# Designing a minibinder for a nucleoside 2-deoxyribosyltransferase: reading the interface one substitution at a time

The target is nucleoside 2-deoxyribosyltransferase from Nanosynbacter, possibly a single domain of it. Enzymes of this family move deoxyribose from one nucleobase to another. The binder is an 81-residue helical minibinder.

Target sequence: MARRNFEPPRAVLCGSYTRDRDGLFRIYDELVVTGCQVLSPRRMQFDNAAFVRDIAEQGISPQAIEACHLSAIRQADFVMLHAPDGYVGLSAAMEIGFATAQKCPVFSCTAPQDIVLRGLVKVVPSVYDVLCVVGLR

Starting binder sequence: QMQLSDTTMAYLFGFALYKLEEDGYDEELDEFLDIFFDNEDDDDQDEMMEAFAEFVELFDDDGDDDFDAEEFLDALRKAAS

In silico complex, binder last:
Amino acid sequence: MARRNFEPPRAVLCGSYTRDRDGLFRIYDELVVTGCQVLSPRRMQFDNAAFVRDIAEQGISPQAIEACHLSAIRQADFVMLHAPDGYVGLSAAMEIGFATAQKCPVFSCTAPQDIVLRGLVKVVPSVYDVLCVVGLR
Amino acid sequence: QMQLSDTTMAYLFGFALYKLEEDGYDEELDEFLDIFFDNEDDDDQDEMMEAFAEFVELFDDDGDDDFDAEEFLDALRKAAS
Repeated sequence: MARRNFEPPRAVLCGSYTRDRDGLFRIYDELVVTGCQVLSPRRMQFDNAAFVRDIAEQGISPQAIEACHLSAIRQADFVMLHAPDGYVGLSAAMEIGFATAQKCPVFSCTAPQDIVLRGLVKVVPSVYDVLCVVGLR
Repeated sequence: QMQLSDTTMAYLFGFALYKLEEDGYDEELDEFLDIFFDNEDDDDQDEMMEAFAEFVELFDDDGDDDFDAEEFLDALRKAAS
């Protein structure tokens, strides 16, 4: 294979930490084990106690956290959305819009309930199927 | 006139944020992010969503799919005033 040492796909994961945290973490873990570099969130954000301690120690506001997440989207090859039962929260919807404007594709294993978002998000069976699309540069 | 869900309006708001940043409207971007995440004043979020809904109606009525940052900012300023 002439392209064995290609750069890992850069991903940003969007979704609610409160609605279905376990499901969101499973998608995060699948991204990592399949070889993606997850630009945001950081792994410690799934450990709520460690995350709260880290942001308090650095004096970081919720707005600054979101700004960093959006900045990560600017650098991403794709966005992975977790939409449990089709639910997409307001912050995730905003992040999808930001990604769409930069022509960054958005994938999900679940179709959003919202009819407009359903037409904008590419529904795939698994994270692995995303890699087939992104890996074919 | 179109009835849009809060989720669809949030999507369009994020689309506009990217275009504002791309066009160099950094101060307006910071202001709108602060209003969007201000959980102590839910009225500001409602006003922002109303302003964005008016922008979407203006965009849809014009029939022009190209984003215009000045028109978007004007619509938001009018809705906020």

A structure prediction model, not a laboratory test, is the source of every structure and every effect on binding described here.

## The site

The target offers a largely nonpolar surface with a polar rim. L90, M94, F98 and A101 lie on its helices, with L117 and L120 nearby and Q63, E66, A67 and L70 on another stretch. Charge comes from R74 and E66 in helices and D114 in a loop.

In the starting model, binder helix 1 runs over much of this surface. T7 touches target D114 and L117, Y11 reaches I96, G97, T100, L117 and L120, and E21 forms a salt bridge with target R74. From binder helix 2, F36 meets L90 and M94, while F37 meets Q63, E66 and M94.

Each variant below is compared with the current lead, meaning the best design so far. A substitution is kept only when the variant becomes the new lead.

## Helix 1 along L90, D114 and L120

The first variant carries two substitutions in binder helix 1: T to V at position 7 and Y to R at position 11. T7 packs against target D114 and L117, and Y11 lays an aromatic ring over the small and greasy residues listed above. T7V plus Y11R vs. the current lead: much weaker, by prediction. The model no longer places either residue with confidence, so there are no new contacts to read. A plausible cause is the arginine, which brings a charge to a mostly nonpolar patch, but T7V is never separated from it. The starting design remains the lead.

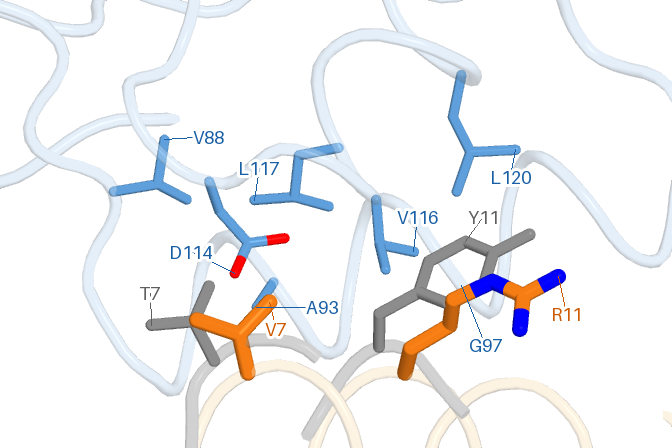
Close-up of Y11R and T7V, old side chains gray and new ones orange, with target residues V88, A93, G97, D114, V116, L117 and L120 in blue. Throughout, dashed lines are the polar contacts of just the one model drawn; a bond that most other predictions lack is treated as absent in the text.

Next is D to R at position 6, also in helix 1. D6 is a short acid that makes only marginal contact with target L90. Our model estimates that D6R boosts binding. R6 now lies against L90, and F36 of the binder adds a contact with S91. In exchange, S5 drops its hydrogen bond to D114, Y11 leaves I96 and F15 leaves G97. The likely gain is that arginine's long, partly greasy side chain covers L90 in a way the short acid can't. This variant is the new lead, so R6 is present in everything that follows.

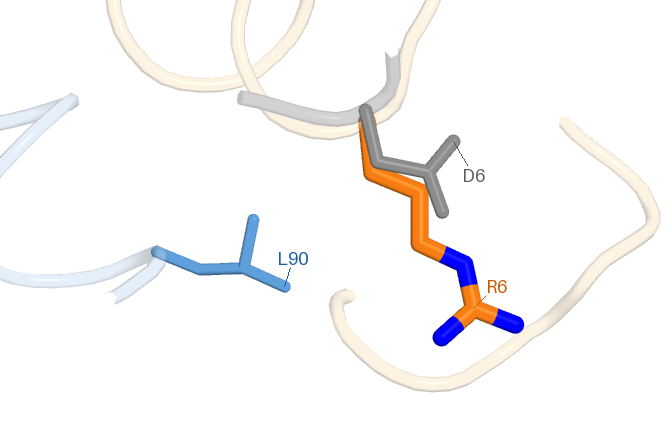
Close-up of D6R with target residue L90.

## Helices 1 and 2 around M94, F98 and R74

This variant pairs L to E at position 17 in helix 1 with F to W at position 37 in helix 2. In the current lead, L17 packs on target M94 and F98, and F37 packs on Q63 and E66. Seemingly, the L17E plus F37W variant's predicted affinity for the target, compared with that of the current lead, is far lower. Neither new residue gets a trustworthy position, so the contacts are silent. Glutamate puts a negative charge where leucine met two greasy side chains, which probably hurts, though the tryptophan may share the blame. The lead stays as it was.

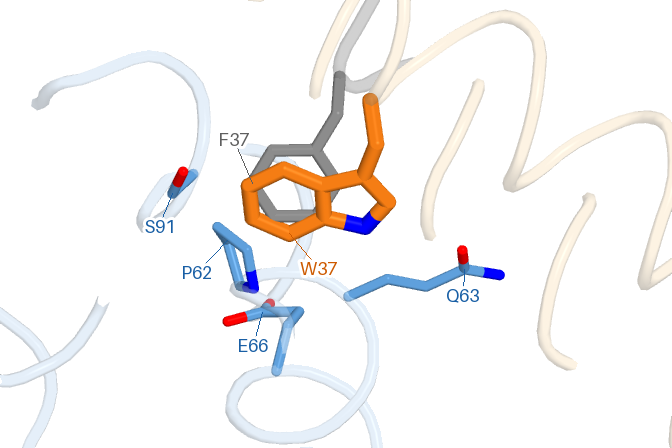
Close-up of F37W with target residues P62, Q63, E66 and S91.

K to L at position 19 changes a helix 1 residue that has no steady contact with the target. All told, the K19L variant is predicted to bind the target more weakly. L19 finds no steady contact either. Elsewhere, S5 recovers its hydrogen bond to D114, Y11 returns to I96 and F15 to G97, while A10 lets go of A93 and M94. That mix of gains and losses doesn't explain the result, and K19 is retained.

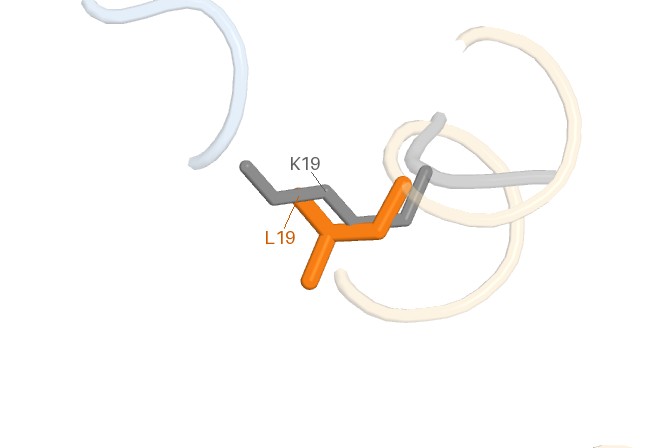
Close-up of K19L, where no target residue is close enough to be drawn.

At position 21, near the end of helix 1, the substitution is E to K. E21 packs on target R74 and forms a salt bridge with it. In the event of E21K, predicted affinity for the target will probably decrease. K21 still packs on R74, but two positive charges now sit close together, and that repulsion is the likely reason. Y11 regains I96 and F15 picks up G97 and T100, while A10 loses A93 and M94. The lead keeps E21.

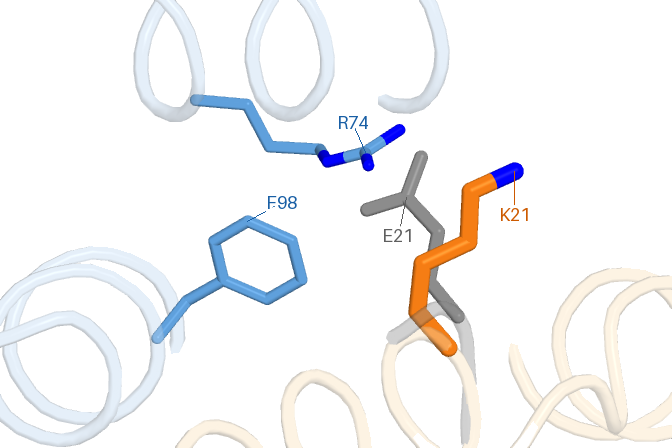
Close-up of E21K with target residues R74 and F98.

F to V at position 15 trims an aromatic residue in helix 1 that packs on target A101. Entry for F15V: relative to the current lead, predicted binding deteriorates. V15 touches both G97 and A101, Y11 regains I96 and L33 gains L70, with only A10's contact to A93 lost. By contacts alone this looks harmless. The smaller side chain probably covers less nonpolar surface, which a list of partners doesn't show. F15 stays.

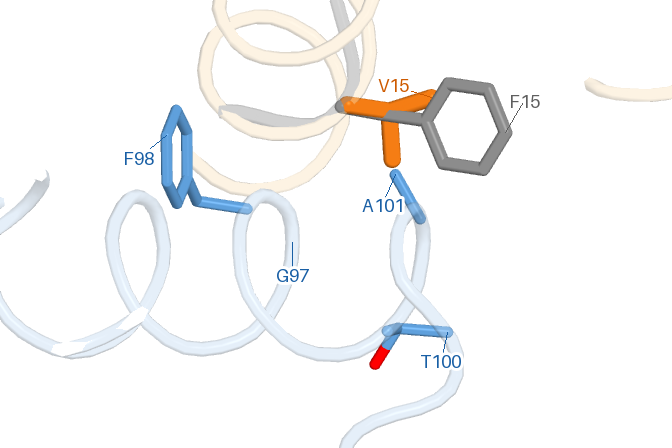
Close-up of F15V with target residues G97, F98, T100 and A101.

## Helices 1 and 2 around L90

Two substitutions come together here: T to L at position 7 and F to H at position 36. T7 packs on target D114 and L117, while F36, in helix 2, packs on L90, S91 and M94. T7L plus F36H vs. the current lead: much weaker, as modelled. The binder shifts on the target. L7 now touches L90 and D114, and H36 has no steady contact at all. F15 gains G97, but L17 loses M94, L33 loses A67 and F37 loses E66. Replacing phenylalanine with the more polar histidine in a greasy setting is a reasonable suspect, but the two changes can't be told apart. Neither is kept.

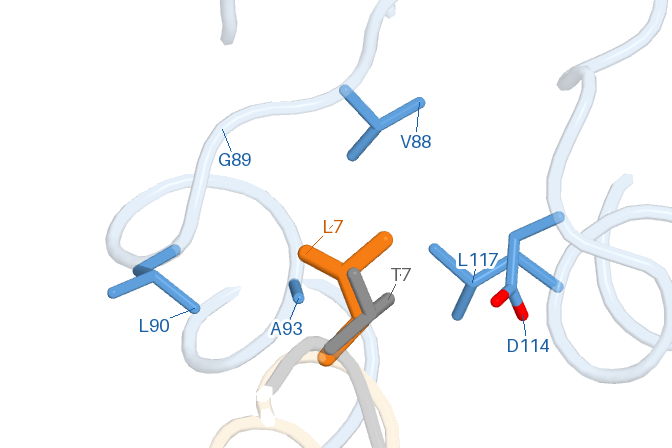
Close-up of T7L with target residues V88, G89, L90, A93, D114 and L117.

The following variant combines A to R at position 10 with S to Y at position 81. A10 is a small helix 1 residue resting on target L90, A93 and M94, and S81, at the chain's end, has no steady contact. Our model estimates that A10R plus S81Y strongly diminishes binding. R10 keeps only L90, and Y81 still touches nothing steadily. S5 and T8 both gain hydrogen bonds to D114 and T8 packs on V116, yet L33 loses A67 and F36 loses L90 and S91. A large charged side chain in place of a tiny one probably disturbs the close packing, though S81Y isn't isolated. The lead is unchanged.

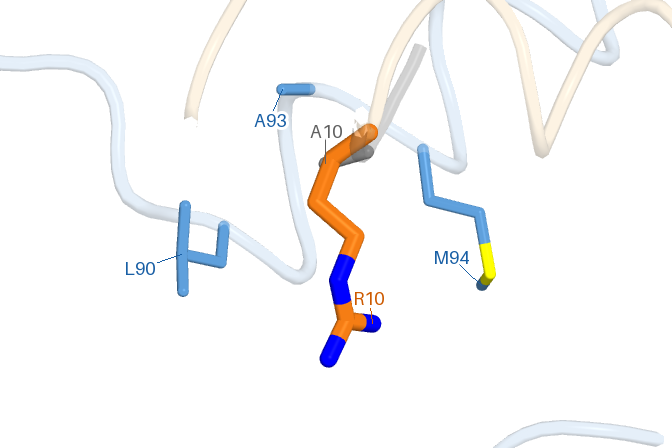
Close-up of A10R with target residues L90, A93 and M94.

## Helix 1 from L120 to R74

Positions 11 and 21 return with different residues: Y to A at 11 and E to I at 21. In the current lead, Y11 packs on target G97, V116 and L120, and E21 holds its salt bridge with R74. Seemingly, the Y11A plus E21I variant's predicted affinity for the target, compared with that of the current lead, is higher. A11 makes only faint contact with A93, M94, G97 and L117, while I21 gives up R74 and packs on F98. S5 and T8 now hydrogen-bond to D114 and T8 reaches V116, at the cost of A10's contacts with A93 and M94 and L17's with M94. Greasy isoleucine suits aromatic F98, which may contribute, but the pair arrives together and neither gets sole credit. Both carry forward in the new lead.

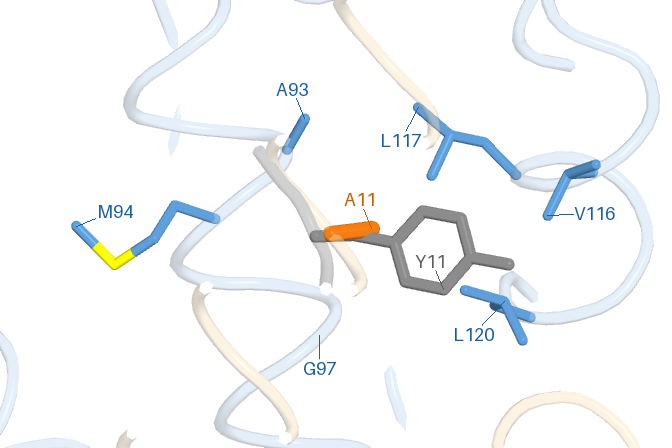
Close-up of Y11A with target residues A93, M94, G97, V116, L117 and L120.

## Helix 2 beside Q63 and A67

L to N at position 33 changes a helix 2 residue that packs on target Q63, E66, A67 and L70. All told, the L33N variant is predicted to bind the target more weakly. N33 only grazes Q63, A67 and L70. E40 gains a hydrogen bond to S91, but L29 loses A67, D34 loses its hydrogen bond to Q63 and L76 loses T100. Asparagine is polar and offers less greasy surface, which fits the faded packing. L33 remains.

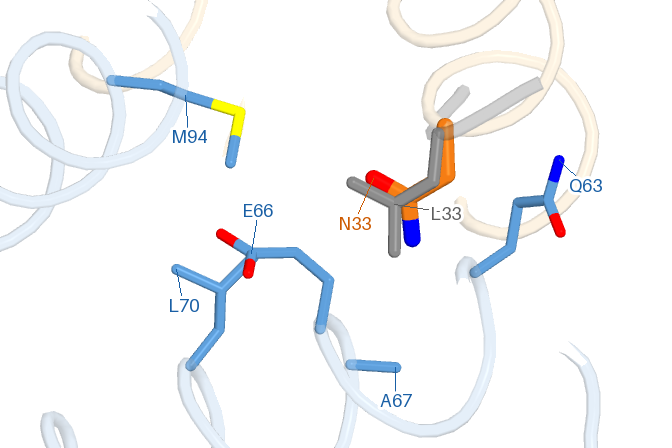
Close-up of L33N with target residues Q63, E66, A67, L70 and M94.

The next pair is G to S at position 14 in helix 1 and L to F at position 29 in helix 2. G14 lies lightly against target M94, G97 and F98, and L29 packs on A67. In the event of G14S plus L29F, predicted affinity for the target will probably fall a long way. The model can't settle on a reliable placement for either residue. Both substitutions add bulk at the interface, which may be the problem, but nothing shows which one matters more. G14 and L29 stay.

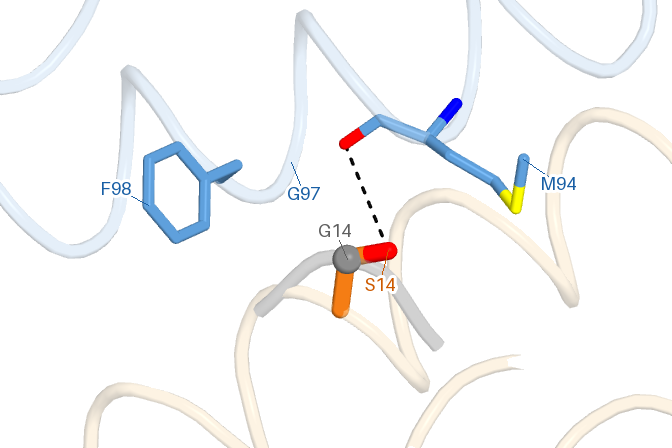
Close-up of G14S with target residues M94, G97 and F98.

D to W at position 30 swaps a helix 2 acid that just brushes target A67 for the largest side chain available. Entry for D30W: relative to the current lead, predicted binding persists essentially unchanged. W30 packs on Q63 and A64, so it clearly finds partners. Why the added aromatic contact earns nothing, the contacts don't say. The lead keeps D30.

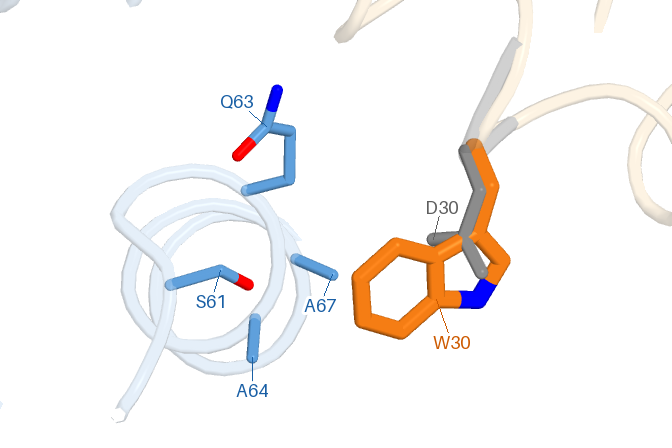
Close-up of D30W with target residues S61, Q63, A64 and A67.

## From F98 across M94 to S91

L to M at position 17 is a mild change in helix 1, where L17 packs on target F98. L17M vs. the current lead: about equivalent, by prediction. M17 touches L70 and M94 as well as F98. One flexible nonpolar side chain replaces another, so the character of the contact is probably preserved. L17 is retained.

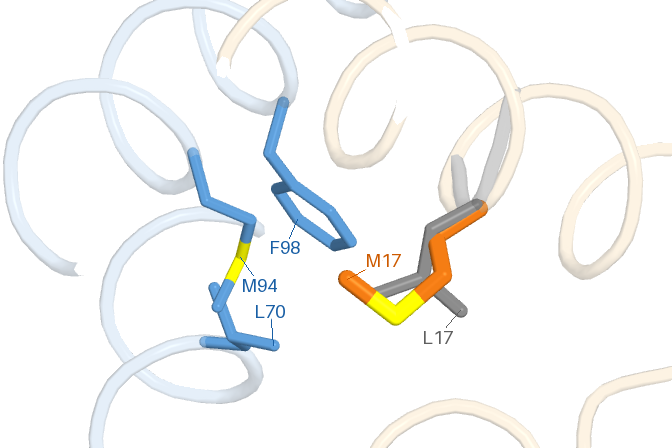
Close-up of L17M with target residues L70, M94 and F98.

A to L at position 10 enlarges the small helix 1 residue that sits on target L90. Our model estimates that A10L greatly diminishes binding. L10 still packs on L90 and F13 gains M94, but helix 4 suffers: L76 loses T100 and L120, and A80 loses L120. Leucine is nonpolar like alanine, so size is the likelier culprit. A10 stays.

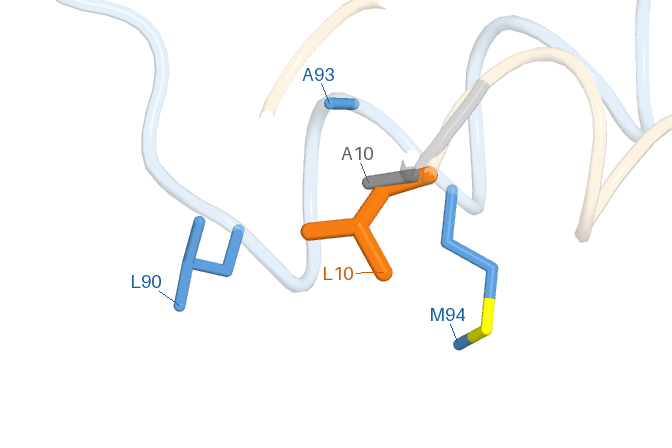
Close-up of A10L with target residues L90, A93 and M94.

E to K at position 40 reverses the charge of a loop residue that lightly touches target L90 and S91. Seemingly, the E40K variant's predicted affinity for the target, compared with that of the current lead, is higher. K40 makes the same light contacts with the same two residues, so the contacts don't account for the gain. K40 joins R6, A11 and I21 in the new lead.

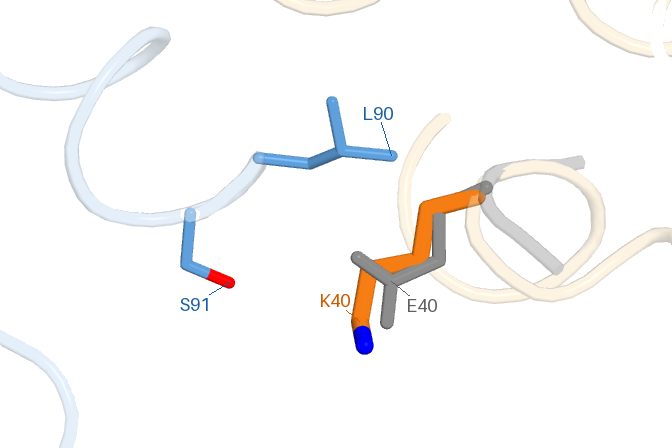
Close-up of E40K with target residues L90 and S91.

F to Y at position 36 adds a single hydroxyl to the helix 2 ring that packs on target L90, S91 and M94. All told, the F36Y variant is predicted to bind the target much more weakly. The Y36 side chain hydrogen-bonds to the backbone of L90 and S91 and still packs on M94. A10 gains A93 and M94, while M48 loses L90. The new hydrogen bonds evidently don't compensate in the model, perhaps because a polar group is poorly suited to this greasy spot. F36 remains.

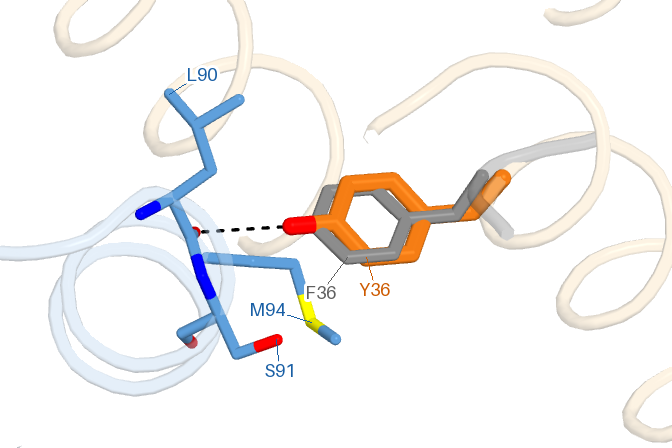
Close-up of F36Y with target residues L90, S91 and M94.

## Y18 beside F98 and Q102

This variant joins Y to G at position 18 in helix 1 with D to T at position 68 in a loop. Y18 packs on target F98, A101 and Q102, and D68 has no steady contact. In the event of Y18G plus D68T, predicted affinity for the target will probably decrease. The backbone of G18 hydrogen-bonds to Q102, and T68 still touches nothing steadily. G14 forms a backbone-to-backbone hydrogen bond with F98, F15 gains G97 and K19 gains A101, while M48 loses L90. Glycine has no side chain to replace the aromatic packing, the likeliest cost, though D68T comes with it. The lead is unchanged.

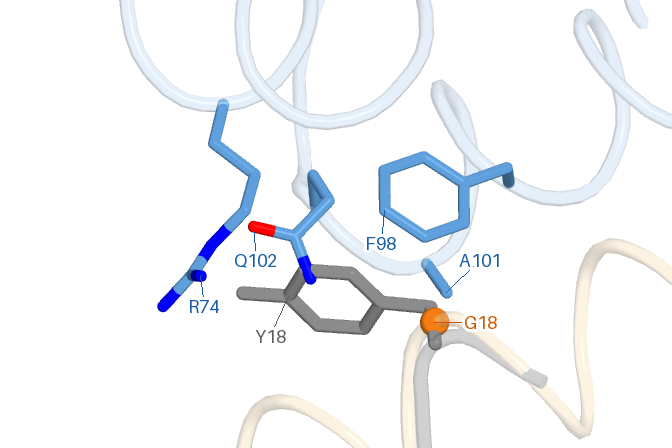
Close-up of Y18G with target residues R74, F98, A101 and Q102.

## The complete design

The overall best is therefore the design carrying D6R, Y11A, E21I and E40K, predicted to bind far more strongly than the starting one.

Best binder sequence: QMQLSRTTMAALFGFALYKLIEDGYDEELDEFLDIFFDNKDDDDQDEMMEAFAEFVELFDDDGDDDFDAEEFLDALRKAAS

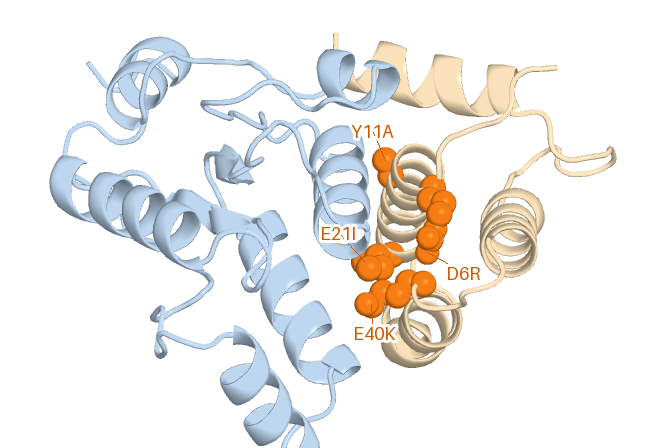
The whole final complex, target pale blue and binder pale orange, with the side chains that differ from the start shown as orange spheres.

## What this target wants from a binder

The predictions favor a nonpolar core facing L90, M94 and F98. Position 36 wants phenylalanine: tyrosine alone costs a lot, and histidine fares badly in company with T7L. Position 17 accepts leucine or methionine, while glutamate appears only in a poor pair. Positions 15 and 33 favor their original phenylalanine and leucine over valine and asparagine, and an aromatic at 18 looks useful, though its removal is tested only alongside D68T.

Small residues matter as well. Position 10 favors alanine, since leucine alone is far worse and arginine fails within a pair. Glycine at 14 and leucine at 29 are best left alone, though their replacements are tested only together.

Near R74, avoid a positive charge at position 21. Isoleucine there comes with a gain, but only together with alanine at 11, so the salt bridge seems dispensable rather than harmful. Arginine at 6 is favored for covering L90, and lysine at 40 is favored for reasons the contacts leave open. Lysine at 19 is worth keeping despite having no steady partner, and tryptophan at 30 shows that extra contact doesn't guarantee tighter predicted binding.